Scientist: The target is a MurR/RpiR family transcriptional regulator from Rhizobium, possibly a single domain of it: MDMIDIERSARPTTIKDLKGLVVSRTVVLPDQLKKVAQFAFERPEEMAFGTIKSISVSCGVAPQTVLRLAHAFGFNGFRDFKALFRAHLRNM

The starting binder is a nanobody, numbered sequentially along its chain: EVKLVESGGGLVQPGGSLRLSCAASGSTSDLILMGWYRQTPGKQRDLVADISDDGKIYYGDSVKGRFTISRDNTKNTVYLQMNSLKPEDTAVYYCYGDDYGENSYWGQGTQVTVSS

Colleague: Every structure and binding effect here is a computed prediction, not a measurement.

Scientist: The first round changes the binder's Ile32 to Val, Gly101 to Asp and Glu102 to Asp. Is that predicted to bind more strongly or more weakly than the start?

Colleague: More strongly, and it becomes the parent, the design that changes build on. In CDR1, Val32 rests against the target's Leu67, where Ile had no steady contact. In CDR3, the backbone of Asp101 gains a hydrogen bond to the target's Arg79, while Asp102 keeps Glu's contact with that arginine and adds a salt bridge to Lys82. Acids plausibly suit this basic patch, but the pose also shifts, and no single change can take the credit.

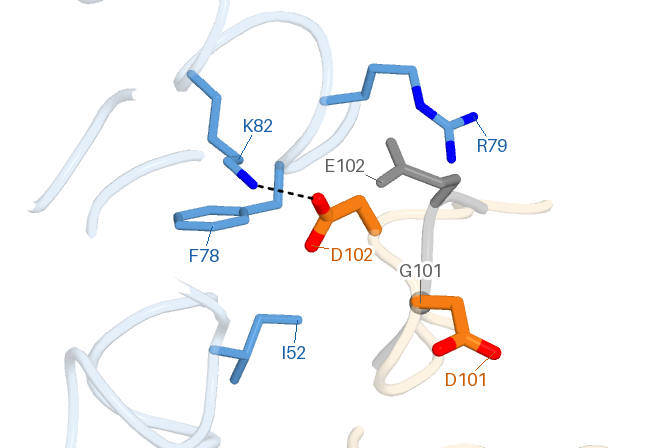
Binder changes Glu102 to Asp and Gly101 to Asp near target Phe78, Arg79 and Lys82, with old side chains gray, new ones orange and target residues blue. Dashes in these pictures mark polar contacts in a single prediction; the text goes by what most predictions agree on, which may be fewer bonds.

Scientist: Does Thr28 to Ile push the predicted affinity up or down?

Colleague: Up, so Ile28 is kept. Neither side chain at this CDR1 position touches the target steadily. Small shifts appear elsewhere, such as the binder's Leu33 meeting the target's Gln64, but the contacts don't really explain the gain.

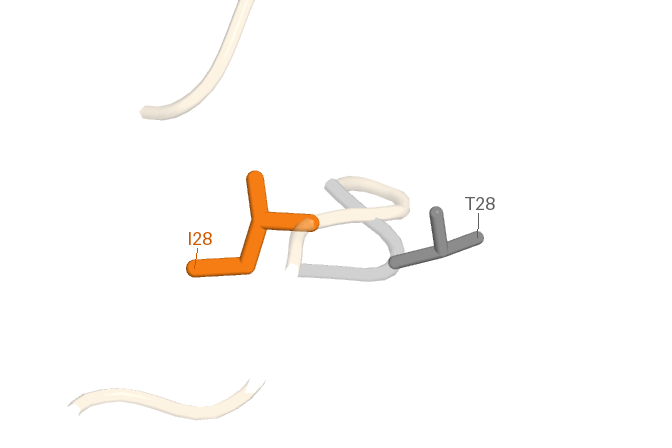
Binder Thr28 to Ile, with the old binder laid onto the new pose and no target residue close enough to draw.

Scientist: Asp98 to Tyr: good idea or bad idea for binding?

Colleague: Bad idea; predicted binding drops steeply. In the parent's CDR3, Asp98 lies against the target's Leu67 and hydrogen-bonds to its His71. With Tyr, the binder has no reliable placement on the target. I infer that a bulky ring can't stand in for the small acid.

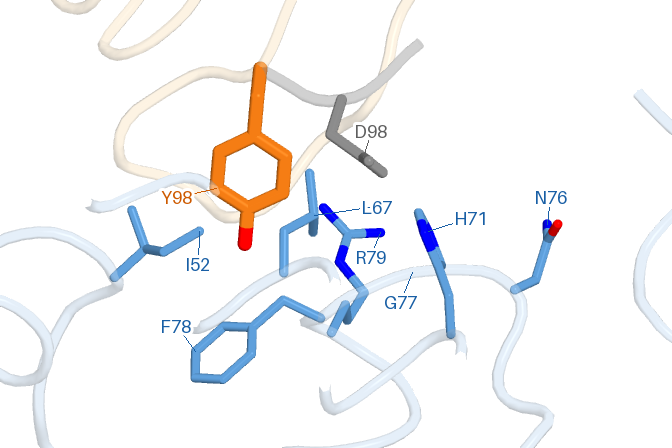
Binder Asp98 to Tyr, with target Leu67, His71 and Phe78.

Scientist: Are Leu33 to Gln, Asp98 to Thr and Asp102 to Asn together an upgrade or a downgrade?

Colleague: A large predicted downgrade, with no trustworthy binding mode. The parent's Leu33, in CDR1, sits against the target's Gln64 and Leu67, and Gln makes that spot polar. The other changes neutralize the acids that hold the target's His71 and Lys82. Any of them could be responsible.

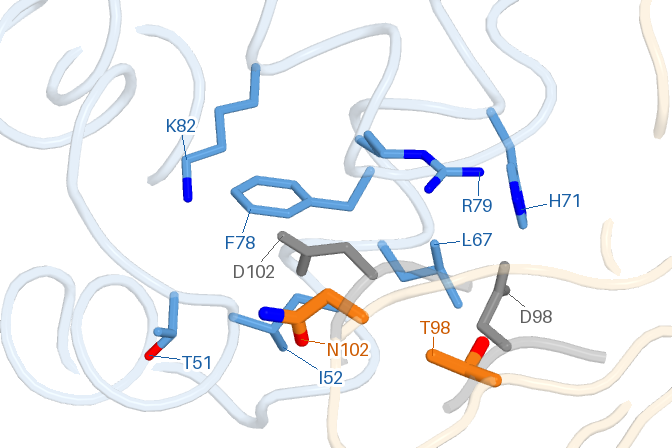
Binder Asp102 to Asn and Asp98 to Thr, with target Leu67, His71, Arg79 and Lys82.

Scientist: What do Asp101 to Asn and Ser104 to Val do to binding?

Colleague: They're predicted to weaken it, so the parent stays. Asn101 keeps the backbone hydrogen bond to the target's Arg79, and Val104, also in CDR3, settles against the target's Asn76 and Gly77, which Ser only grazed. However, the binder's Arg45 loses its hydrogen bond to the backbone of target His71. That, or having less negative charge near Arg79, may outweigh the added contact.

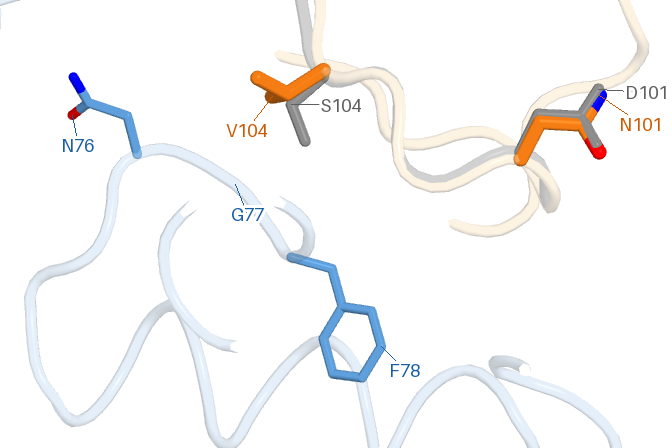
Binder Ser104 to Val and Asp101 to Asn, with target Asn76, Gly77 and Phe78.

Scientist: True or false: Tyr58 to Phe with Asp98 to Glu would outperform the parent.

Colleague: False, it's predicted to underperform badly, and its placement is uncertain. Tyr58, in CDR2, only brushes the target's Arg68, so I suspect the other change more. Glu keeps the charge but is longer, which may spoil the fit against the target's Leu67 and His71. The pair doesn't isolate that, though.

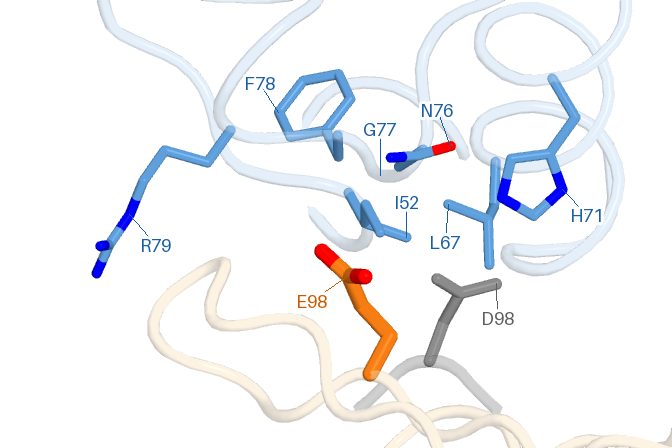
Binder Asp98 to Glu, with target Leu67, His71 and Arg79.

Scientist: Is the Asp102 to Leu variant a stronger or weaker binder than the parent?

Colleague: Far weaker in the prediction, with no dependable docking. Asp102 lies along the target's Arg79 and pairs with its Lys82. Leu has a similar shape but can't form a salt bridge, which suggests that the charge matters.

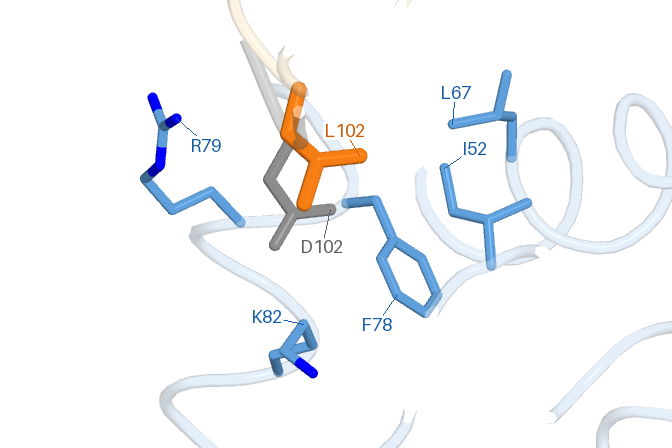
Binder Asp102 to Leu, with target Phe78, Arg79 and Lys82.

Scientist: Would Ser52 to Gly, Asp98 to Phe and Asp102 to Asn move affinity up or down?

Colleague: Sharply down, as modelled, and no convincing complex emerges. Gly removes the CDR2 side chain that hydrogen-bonds to the target's Gln64. Phe can't replace Asp98's hydrogen bond to target His71, nor Asn the salt bridge to target Lys82. Replacing either acid alone can be costly, so this says little about position 52.

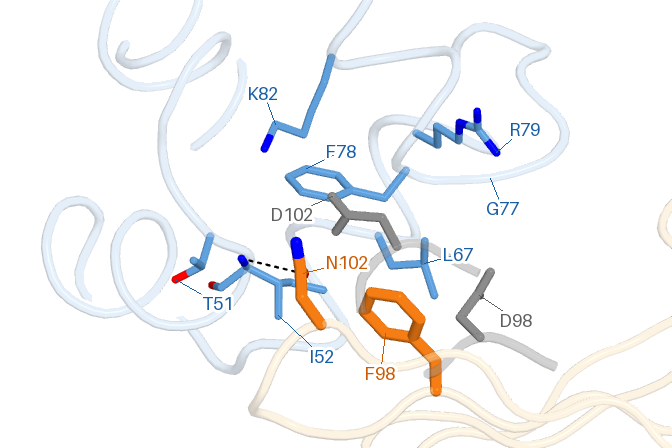
Binder Asp98 to Phe and Asp102 to Asn, with target Leu67, Arg79 and Lys82.

Scientist: Asp50 to Phe plus Tyr96 to Asp: good idea or bad?

Colleague: Bad; computed binding falls a long way, and the pose becomes doubtful. Asp50, in CDR2, forms a salt bridge with the target's Arg68, and Tyr96, in CDR3, leans on the target's His71. The variant gives up both the charge pair and the ring contact, and I can't separate their costs.

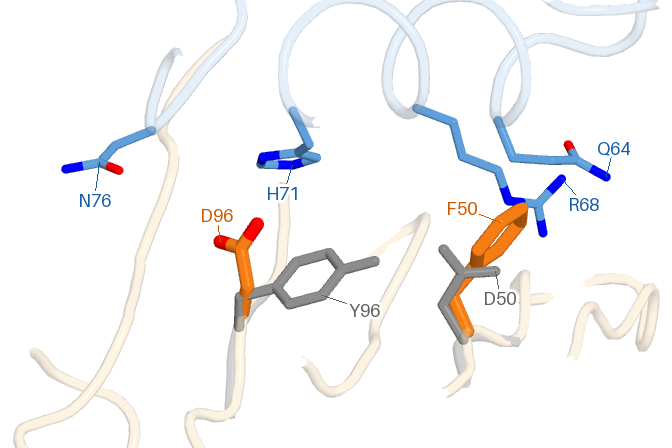
Binder Asp50 to Phe and Tyr96 to Asp, laid onto the parent's pose, with target Gln64, Arg68 and His71.

Scientist: Is Ser52 to Ala with Tyr100 to Trp an upgrade or a downgrade?

Colleague: A predicted upgrade, and both carry forward. Tyr100, in CDR3, touches the target's Lys53 and Pro63; Trp keeps those and reaches Ile52 as well. Ala52 on the binder gives up the hydrogen bond to target Gln64 but stays against it. A broader ring over a largely nonpolar patch is a plausible explanation, although the changes come as a pair.

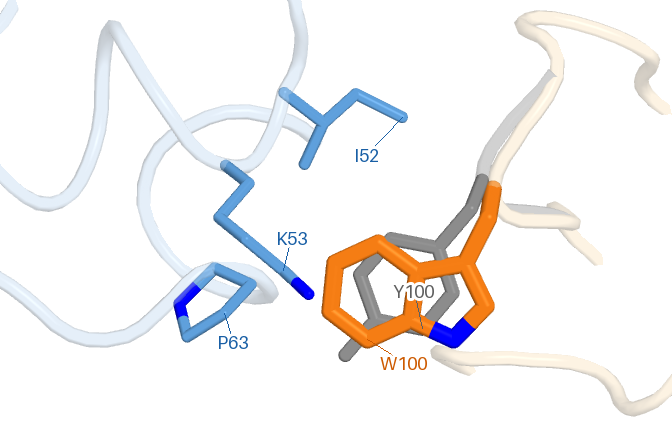
Binder Tyr100 to Trp, with target Ile52, Lys53 and Pro63.

Scientist: What does Tyr58 to Trp do?

Colleague: It weakens predicted binding and is dropped. Trp lies against the target's Arg68, as Tyr now does in the parent. The binder's Leu47 gains contact, but its Tyr37 leaves target His71, and its Arg45 and Trp106 lose hydrogen bonds to the target backbone at His71 and Asn76. The larger ring may nudge the framework out of position.

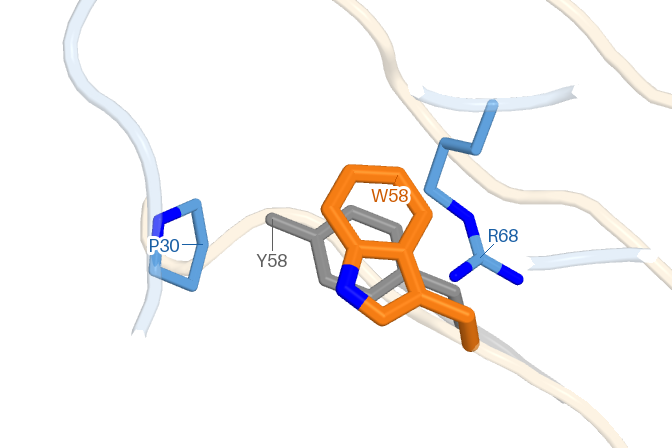
Binder Tyr58 to Trp, with target Pro30 and Arg68.

Scientist: True or false: Asp102 to Val would beat the parent.

Colleague: False, it's expected to fall far short, with no settled pose. Like Leu, Val offers no charge to the target's Arg79 and Lys82. Nonpolar side chains of two sizes fare alike, which again points to the lost salt bridge.

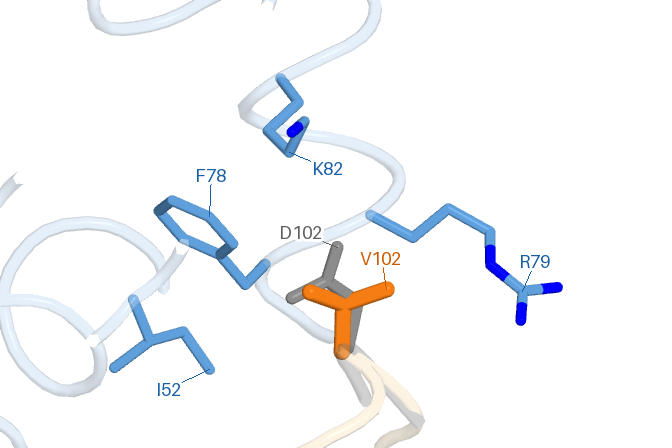
Binder Asp102 to Val, with target Phe78, Arg79 and Lys82.

Scientist: Does Lys56 to Asp with Tyr58 to Asn make a stronger or weaker binder?

Colleague: Stronger, according to the prediction, and this becomes the parent. Lys56, in CDR2, hardly reaches the target's Gln64. Asp hydrogen-bonds to it and forms a salt bridge with the target's Arg68, while the binder's Asp54 also gains a hydrogen bond to Gln64. Asn58 only skims the arginine that Tyr rested on. Reversing the charge beside Arg68 probably helps, though neither change is seen alone.

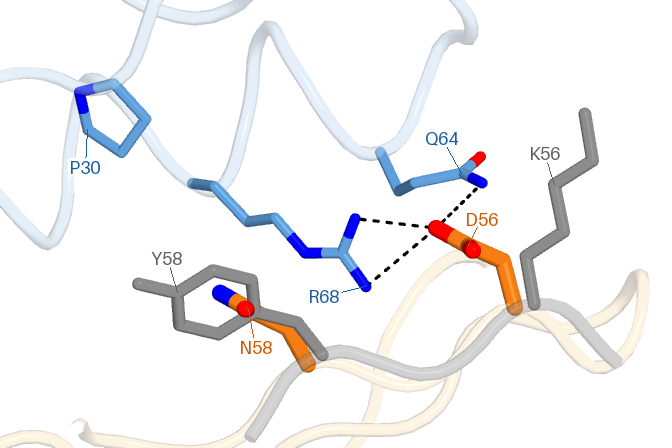
Binder Lys56 to Asp and Tyr58 to Asn, with target Pro30, Gln64 and Arg68.

Scientist: Do Ile57 to Thr, Asp102 to Glu and Asn103 to Asp push affinity up or down?

Colleague: Neither direction, as computed, so the parent stays. Position 57, in CDR2, scarcely meets the target's Arg68 either way. Glu102 keeps the salt bridge to target Lys82 and also touches Phe78. Next along CDR3, Asp103 turns a hydrogen bond with target Arg79 into a salt bridge, without a net gain. In this setting, position 102 seems to accept either acid.

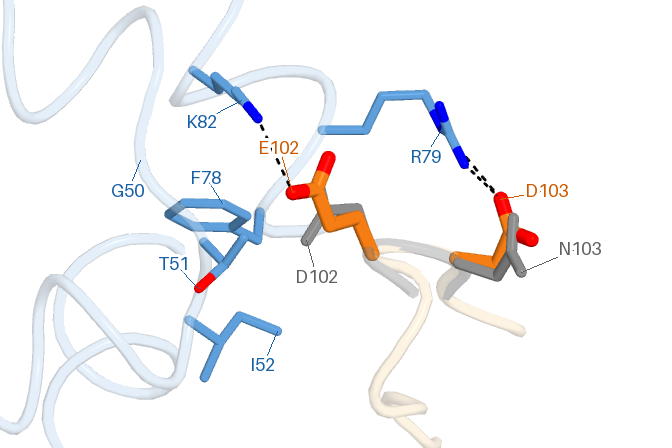
Binder Asp102 to Glu and Asn103 to Asp, with target Phe78, Arg79 and Lys82.

Scientist: Asp50 to Pro and Asp102 to Pro: good idea or bad?

Colleague: Bad; modelled binding plunges, and the binder finds no clear seat. The salt bridges to the target's Arg68 and Lys82 both lose their acids. Proline also restricts the backbone and could distort either CDR.

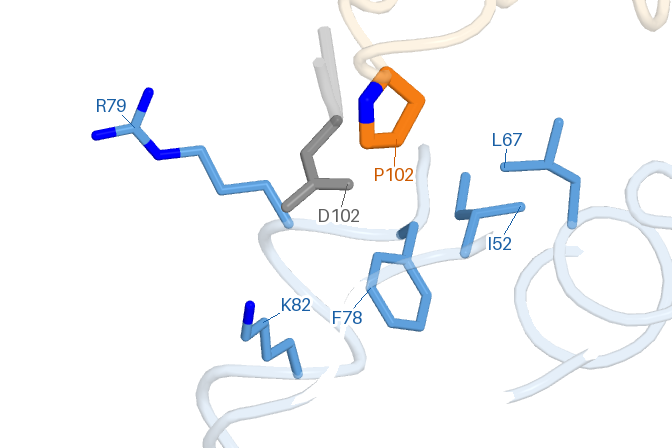
Binder Asp102 to Pro, with target Phe78, Arg79 and Lys82.

Scientist: Is Asp50 to Leu with Asp56 to Gln an upgrade or a downgrade?

Colleague: A severe predicted downgrade, without a credible complex. Both CDR2 acids pair with the target's Arg68 in the parent. Gln might still hydrogen-bond to target Gln64, as Asp56 does, but neither replacement is charged, so the arginine presumably loses both partners.

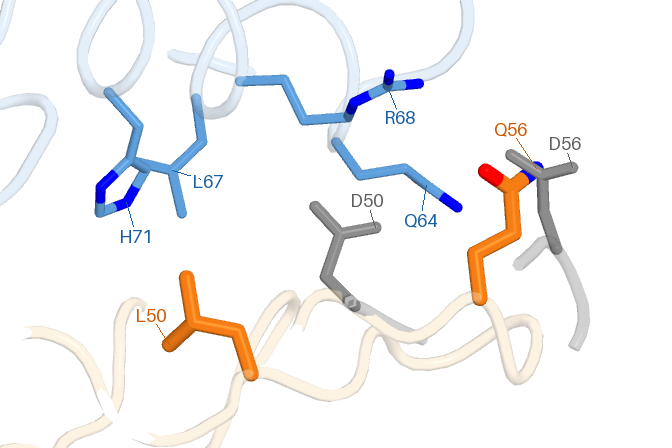
Binder Asp56 to Gln and Asp50 to Leu, with target Gln64, Arg68 and His71.

Scientist: What do Tyr96 to Asn and Ser104 to Thr do to binding?

Colleague: Nothing notable; predicted binding holds steady, and neither is kept. Asn96 trades the ring's contact with target His71 for a hydrogen bond, and Thr104 rests on target Gly77, which Ser only grazed. The binder's Arg45 loses its hold on the target's His71 backbone and Gly74. Gains and losses may cancel, and the ring at 96 appears dispensable.

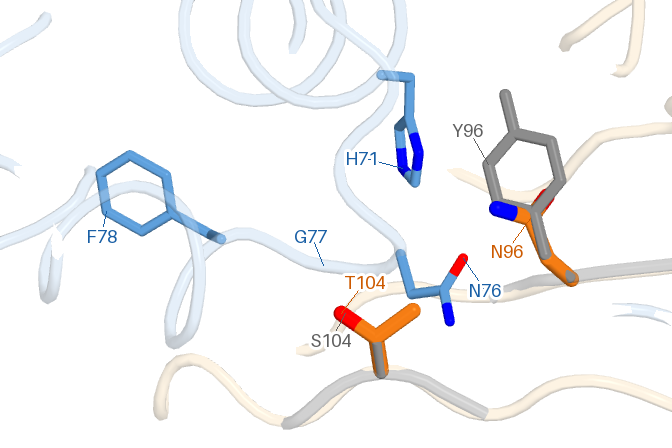
Binder Ser104 to Thr and Tyr96 to Asn, with target His71, Asn76 and Gly77.

Scientist: Which design is best overall?

Colleague: The parent formed by Lys56 to Asp and Tyr58 to Asn, which also carries Ile28, Val32, Ala52, Trp100, Asp101 and Asp102. It's predicted to bind far better than the start, with a confidently modelled interface. Its sequence is: EVKLVESGGGLVQPGGSLRLSCAASGSISDLVLMGWYRQTPGKQRDLVADIADDGDINYGDSVKGRFTISRDNTKNTVYLQMNSLKPEDTAVYYCYGDDWDDNSYWGQGTQVTVSS

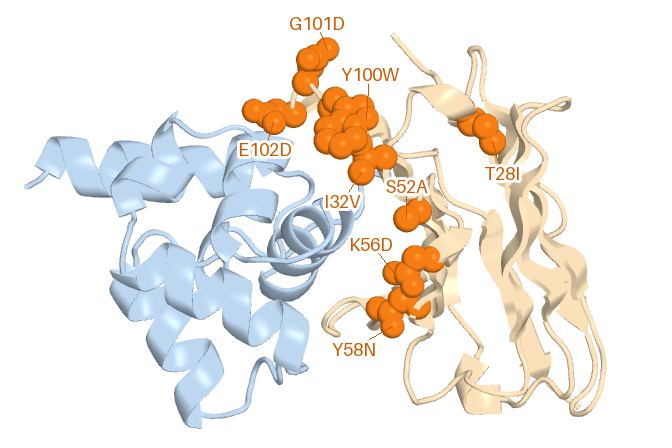
The whole final complex, with the target pale blue, the binder pale orange and side chains that differ from the start as orange spheres.

Scientist: What does this target want from a binder?

Colleague: The predictions favor acids facing its basic residues: binder Asp50 and Asp56 at target Arg68, and Asp or Glu at binder 102 beside target Arg79 and Lys82. They also favor the short Asp98 at target His71, since every variant replacing it fares much worse.

Around those, the favored design has nonpolar Val32 and Leu33 on target Leu67, and a broad Trp100 over target Ile52, Lys53 and Pro63, though none is tested alone. The binder's framework contributes too, with Tyr37 on target His71, and Arg45 and Trp106 hydrogen-bonding to the target backbone.

The predictions argue against uncharged residues at binder positions 50 and 102, larger side chains at 98 and Trp at 58. Extra contact by itself doesn't guarantee a predicted gain, especially when the framework's hydrogen bonds loosen.